Side-chain preferences of a minibinder against yeast Ribonuclease 3

A tyrosine on an exposed β-strand marks the site studied here, offering a partner both its backbone and its aromatic ring. It belongs to the target, the double-stranded RNA-binding (DRBM) domain of Ribonuclease 3 from Saccharomyces cerevisiae. All structures and outcomes below reflect a computational prediction of the interface, not a laboratory measurement.

The target sequence is: NAKRQLYSLIGYASLRLHYVTVKKPTAVDPNSIVECRVGDGTVLGTGVGRNIKIAGIRAAENALRDKKM

The starting binder, of 81 residues, is: SNVKVKVERDGDDITVTVTDKNGNEIIIELEIDEDGNVVVIGVFRDEASDVSLAYQKQLALKAAASVDDPQIAAALRKLAQ

This is the structural model for those sequences.
Amino acid sequence: NAKRQLYSLIGYASLRLHYVTVKKPTAVDPNSIVECRVGDGTVLGTGVGRNIKIAGIRAAENALRDKKM
Amino acid sequence: SNVKVKVERDGDDITVTVTDKNGNEIIIELEIDEDGNVVVIGVFRDEASDVSLAYQKQLALKAAASVDDPQIAAALRKLAQ
């Protein structure tokens, strides 16, 4: 699970790593967009999915790819 | 002040939704790992909900006091540390 892997790699309190829903589904665009962020608001990755769970997984996957960790 | 706590389970996936009196909401995702332990894998908030990280810890602790499952409660308390 990319969320768990990202938490392990960051090595800090879990509440500094958190997920923010920045777009909810609408009638014309049913996608959710989620950002995974650290405590100062820095975005590590962004994901798109049909719900916040999938979008969050994709946000974490993209963060892991960018960090090369 | 009390919070509304909803626990949903789908196989090894557990979702705890915590809502305060003002409608502020966090969603805590947990999973049961291969050893049978309950672990937090994510905490979500809506961007419009400007809830501080410190307040999110308080909500997690209040949820831990409210849930019946001791493994879920322990995972929620650990999240707040």

The binder's fourth strand pairs with the target's backbone at that tyrosine, Tyr19, and at Thr21, while acidic binder side chains meet basic ones on the target. Each design applies substitutions to the incumbent, the best binder so far. Residues belong to the binder unless attributed to the target.

The first design combines I27F, G42L and L53T. Ile27 and Gly42 graze target Ile52 and Tyr19 respectively, and Leu53, in the first helix, rests on target His18 and Gly39. The design ranks far lower. No reliable pose emerges, so contacts cannot identify the cause.

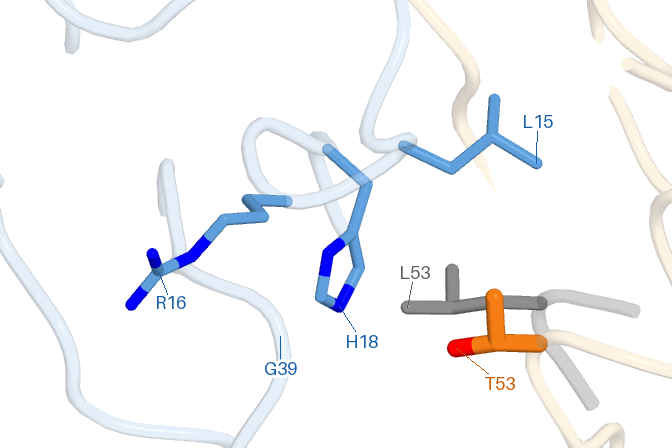
L53T, with the old side chain gray, the new one orange, and target Leu15, Arg16, His18 and Gly39 blue. Dashes in these pictures mark polar contacts in a single prediction; only those that persist from model to model count as bonds in the text.

D33G, V39W and R45H come next. Asp33 brushes target Arg4, Val39 has no lasting partner, and Arg45 pairs with the target strand, close to the like charge of target Arg37. The ranking hardly moves, and the incumbent stays. His45 retains the pairing and Trp39 reaches target Arg4, suggesting that the binder's arginine is dispensable.

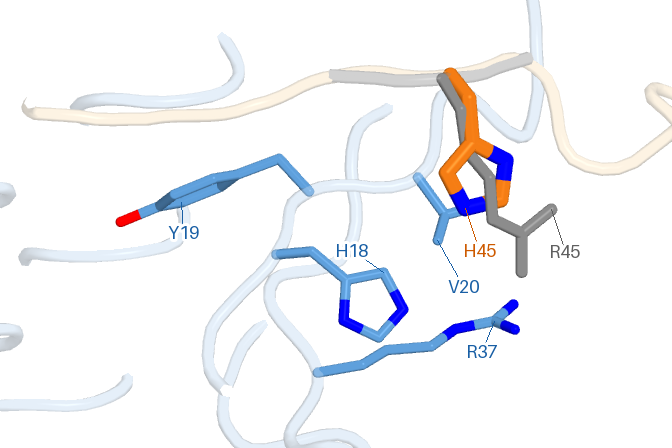
R45H beside target His18, Tyr19, Val20 and Arg37.

The third design carries D33A, G42V, D46Y and L53Q. Three of these positions are familiar; Asp46, on the fourth strand, forms a salt bridge with target Lys24. It underperforms in silico and cannot be placed with confidence. Losing the acid may contribute, but nothing isolates it.

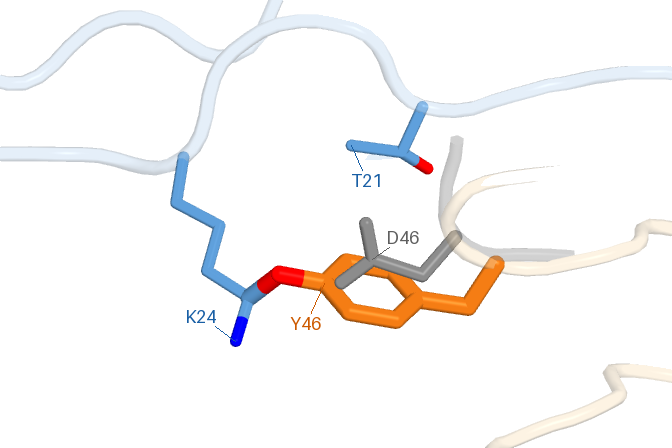
D46Y beside target Thr21 and Lys24.

G42W, R45W, D46F and L53R alter three residues along the paired strand and the leucine against target His18. The modelled interaction gets much weaker, again without a dependable pose. All three unplaced designs enlarge Gly42 and replace Leu53, so crowding between the strands and lost helix packing are both plausible causes.

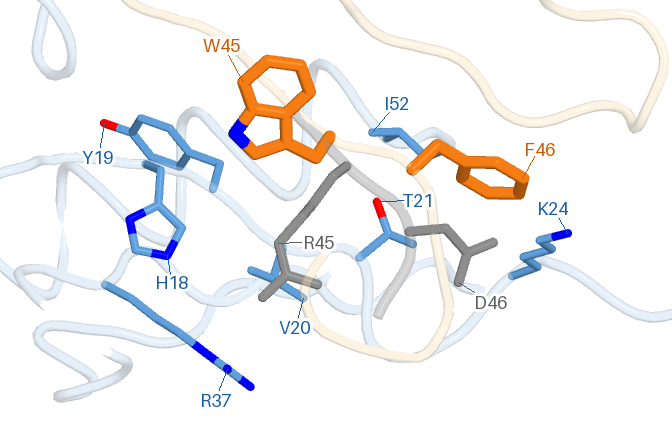
R45W and D46F with target His18, Tyr19, Val20, Thr21, Lys24, Arg37 and Ile52.

V40P, G42A and R45V all fall on the fourth strand, where Val40 lacks a stable contact, Gly42 skims target Tyr19 and Arg45 lies on target Val20. This design ranks far higher and becomes the incumbent. Pro40 meets target Tyr7, Ala42 settles against target Tyr19, and Val45 preserves the pairing. A methyl group may fit where larger groups do not, and valine both favors strands and removes a positive charge near target Arg37, though their shares cannot be separated.

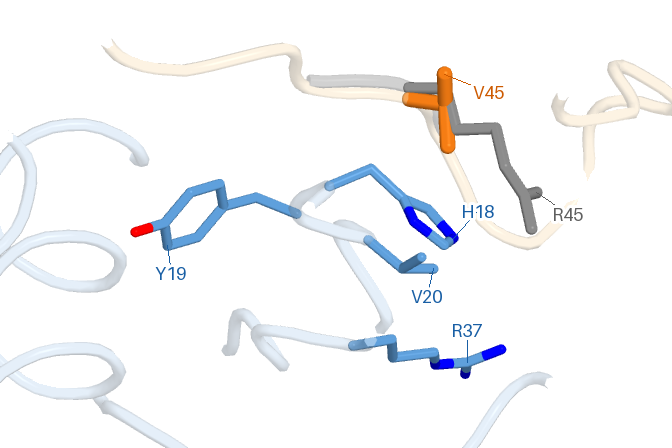
R45V with target His18, Tyr19, Val20 and Arg37.

In the terminal loop, L79Y and A80W replace a leucine lying against target Tyr7 and Leu15 and an alanine just reaching that same Leu15. The pair is predicted to be helpful and is kept. Tyr79 hydrogen-bonds to target Tyr7 and the backbone of target Leu17, and both new rings contact target Tyr12. Broader aromatic coverage probably explains the gain, but either ring could supply it.

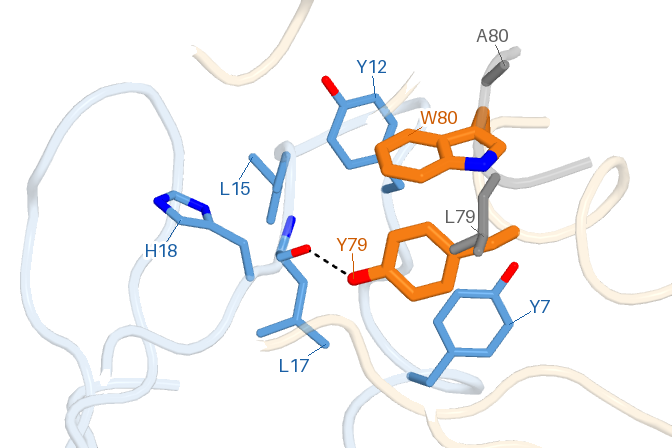
L79Y and A80W among target Tyr7, Tyr12, Leu15, Leu17 and His18.

The seventh design introduces I28V, F44Y and Q56M. Of the old residues only Phe44 engages the target, among its Tyr19, Val34, Ile52 and Gly56. The design ranks slightly higher and is carried forward. Tyr44 keeps most of that packing and hydrogen-bonds to target Lys3, a possible source of the small gain. Met56 grazes target His18, and Thr15 replaces Asp13 as a partner of target Lys53.

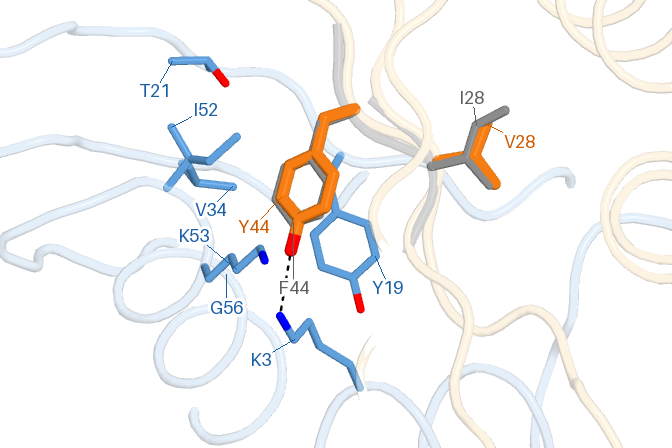
F44Y and I28V with target Lys3, Tyr19, Thr21, Val34, Ile52, Lys53 and Gly56.

T15Y, V43N, V45T and E47I change the threonine bonded to target Lys53, two strand-pairing valines, and a loop glutamate bridging to target Arg37. Together they are predicted to be harmful. The backbone pairing survives, but the threonine's hydrogen bond and the glutamate's salt bridge disappear. Those losses, or asparagine's low strand propensity, may be responsible.

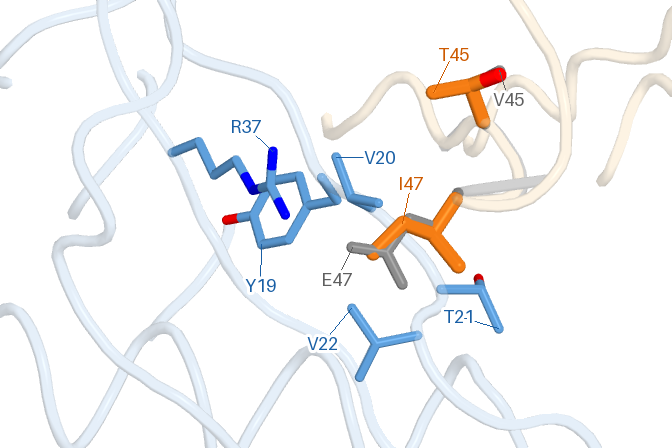
E47I and V45T along target Tyr19, Val20, Thr21, Val22 and Arg37.

Among K4D, I41V and Q71E, only the second affects an interface residue, Ile41, which leans on target Arg4. The design ranks level with the incumbent and is not adopted. Val41 touches target Lys3 instead, and negative charge added away from the interface appears to offer little.

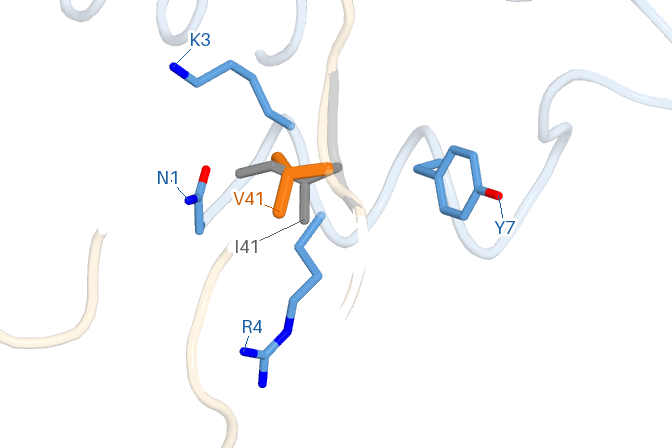
I41V near target Asn1, Lys3, Arg4 and Tyr7.

I41V recurs with K6E, which replaces a first-strand lysine with no regular target partner. The combination is predicted to be harmless, though it does not displace the incumbent. Val41 contacts target Lys3 and Arg4, so either branched side chain seems adequate.

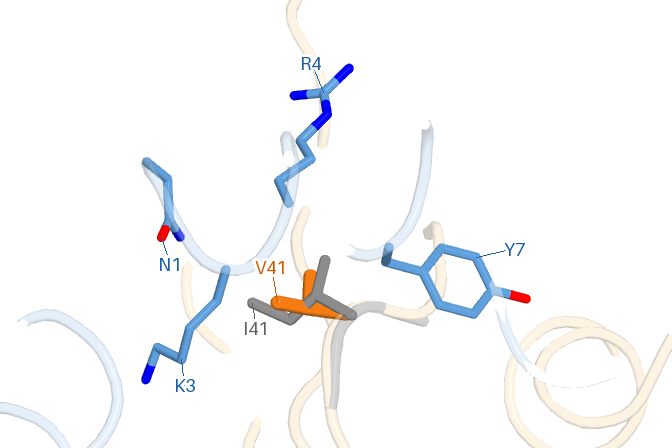
I41V, with target Asn1, Lys3, Arg4 and Tyr7 drawn.

D33Q, V43Y and D46Y affect, respectively, a marginal contact with target Arg4, backbone pairing with target Tyr19 and the salt bridge to target Lys24. The design underperforms in silico by a wide margin. Gln33 gains a hydrogen bond and Tyr43 still pairs, while Tyr46 lies against target Thr21 and Lys24 without a complementary charge. Every design with an aromatic at 46 has ranked lower, which suggests that the aspartate matters, although it never changes alone.

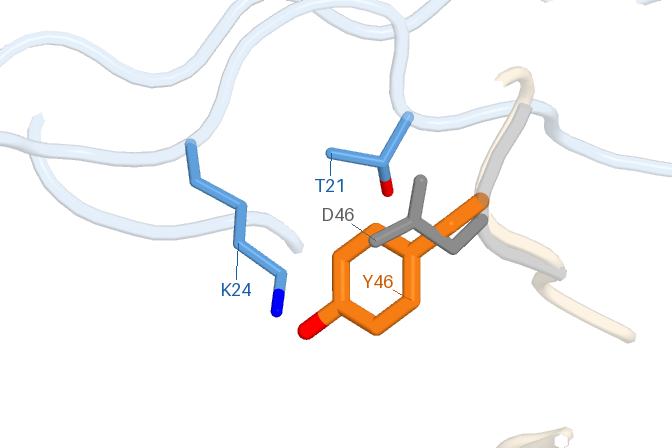
D46Y near target Thr21 and Lys24.

P40V and Y79L restore two starting residues, removing the proline against target Tyr7 and the tyrosine spanning target Tyr7, Tyr12 and Leu17. The modelled interaction is essentially unchanged, and the incumbent stands. Val40 still engages target Tyr7, Leu79 makes little contact, and Trp80 reaches target Arg16. Neither Pro40 nor Tyr79 therefore seems essential to the earlier gains.

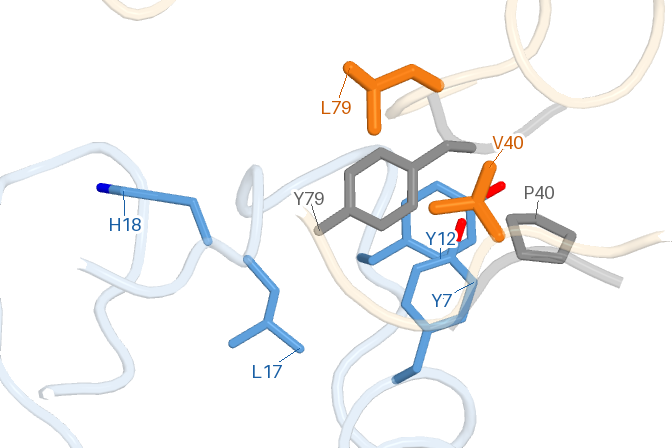
Y79L and P40V with target Tyr7, Tyr12, Leu17 and His18.

The next design comprises E31D, Y44S and K78V. Glu31 bridges to target Arg4, Tyr44 contacts target Lys3, Tyr19, Val34 and Ile52, and Lys78 brushes target Tyr7. It ranks lower. Asp31 and Val78 reproduce their predecessors' contacts, whereas Ser44 retains only target Tyr19, making the missing ring the likeliest cause.

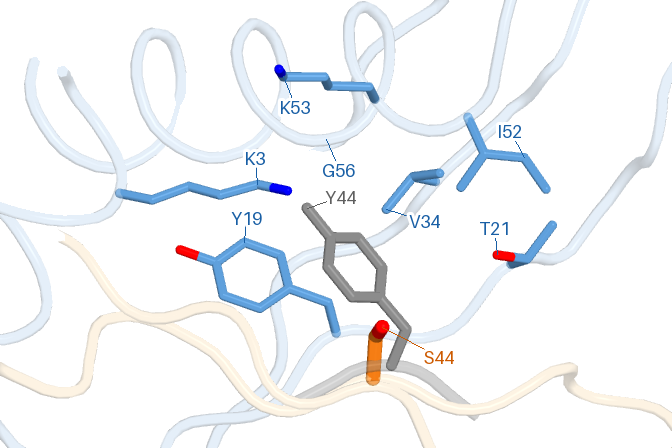
Y44S among target Lys3, Tyr19, Thr21, Val34, Ile52, Lys53 and Gly56.

V18I, I41V, A48E and Y79L follow. Val18 and Ala48 have no persistent contacts, Ile41 rests on target Arg4, and Tyr79 bonds to target Tyr7 and Leu17. The design outperforms the incumbent in silico and succeeds it. Ile18 and Glu48 remain unengaged, but Trp80 takes over the tyrosine's hydrogen bonds, packs against target Gly11 and pairs with the backbone of target Ala13. The smaller Leu79 may make room for it, yet Y79L brought no gain alongside P40V, so the combination may matter.

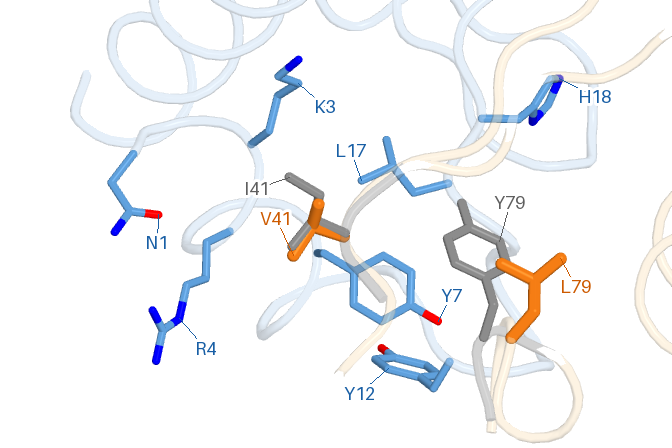
I41V and Y79L with target Asn1, Lys3, Arg4, Tyr7, Tyr12, Leu17 and His18.

V41Y, K78E and W80A replace the valine on target Arg4, the lysine near target Tyr7 and the tryptophan set against the target's loop. The modelled interaction gets weaker. Tyr41 spreads over target Lys3, Arg4 and Tyr7, and Glu78 bonds to target Tyr12, but Ala80 holds no contact. The additions apparently fail to compensate for the indole.

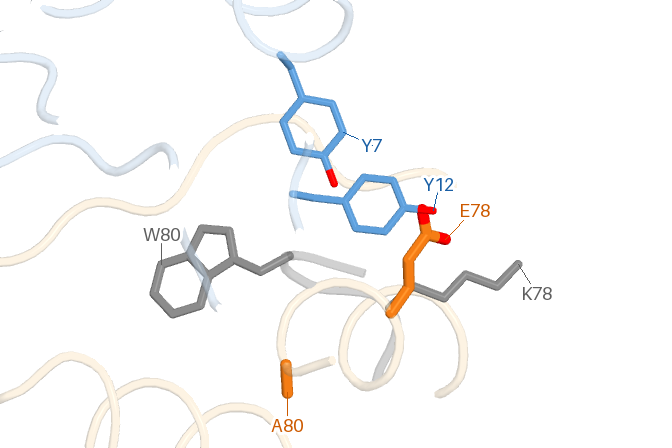
W80A and K78E near target Tyr7 and Tyr12, with the old binder overlaid on the new pose.

V41I, Y44T and W80A change the same valine and tryptophan, together with the ring against target Tyr19 and Ile52. This set is predicted to be harmful. The pose shifts: Ile41 still meets target Arg4, but Thr44 touches only target Tyr19 and Ala80 is disengaged. Losing both aromatics is the probable reason, consistent with the earlier truncations.

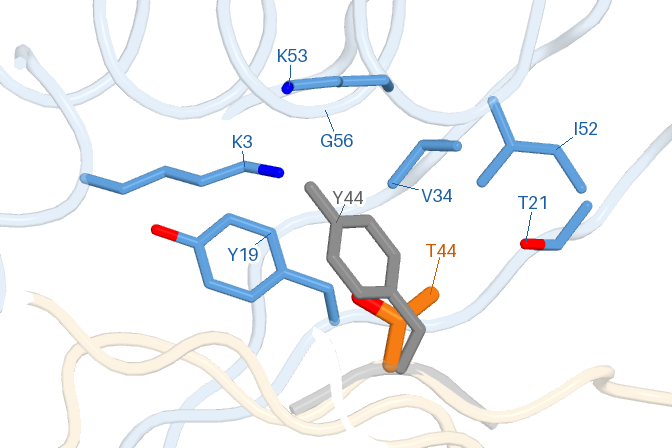
Y44T among target Lys3, Tyr19, Thr21, Val34, Ile52, Lys53 and Gly56.

P40W and V45L exchange the proline on target Tyr7 and the valine paired with target Tyr19 and Thr21. The ranking is about the same, and neither is retained. Trp40 covers target Lys3, Arg4 and Tyr7, and Leu45 reaches target Val20, but Glu31 loses its salt bridge and Trp80 its bond to target Tyr7. Gains and losses may cancel.

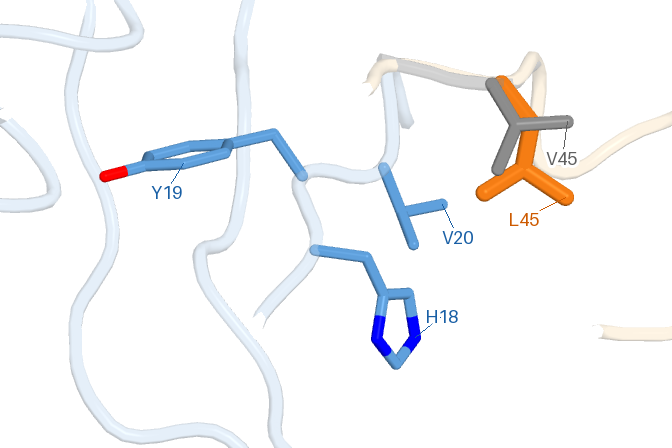
V45L beside target His18, Tyr19 and Val20.

The best design overall is the fourteenth, which ranks far above the start and has a confidently predicted interface. It carries V18I, I28V, V40P, I41V, G42A, F44Y, R45V, A48E, Q56M and A80W.

Its sequence is: SNVKVKVERDGDDITVTITDKNGNEIIVELEIDEDGNVVPVAVYVDEESDVSLAYMKQLALKAAASVDDPQIAAALRKLWQ

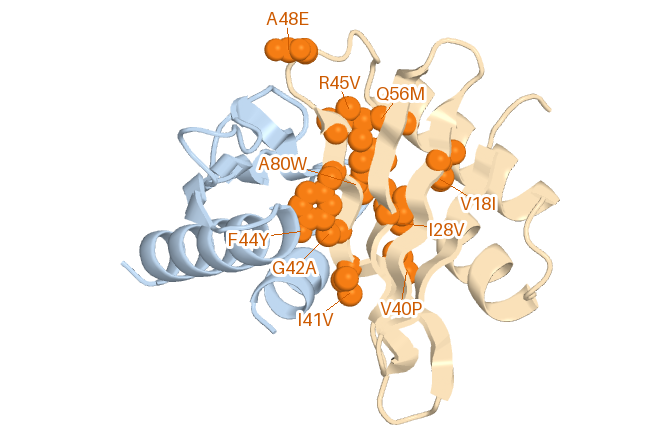
The final complex, with the target pale blue, the binder pale orange and side chains differing from the start as orange spheres.

The predictions favor a binder that extends the target's sheet through the backbone of positions 43, 45 and 47. Along this strand they favor a small alanine at 42, valine at 43, an aromatic ring at 44 against target Tyr19 and Ile52, and valine or leucine at 45. Tryptophan at 80 provides a second anchor around target Gly11 and Arg16, and Leu53 covers target His18. Acids at 29, 31, 46 and 47 complement target Lys3, Arg4, Lys24 and Arg37 respectively. Position 40 is permissive, and 41 accepts valine or isoleucine.

The changes to avoid, inferred from substitutions made in groups, are side chains larger than alanine at 42, small residues at 44 or 80, polar replacements for Leu53, and aromatic or aliphatic residues in place of the acids at 46 and 47.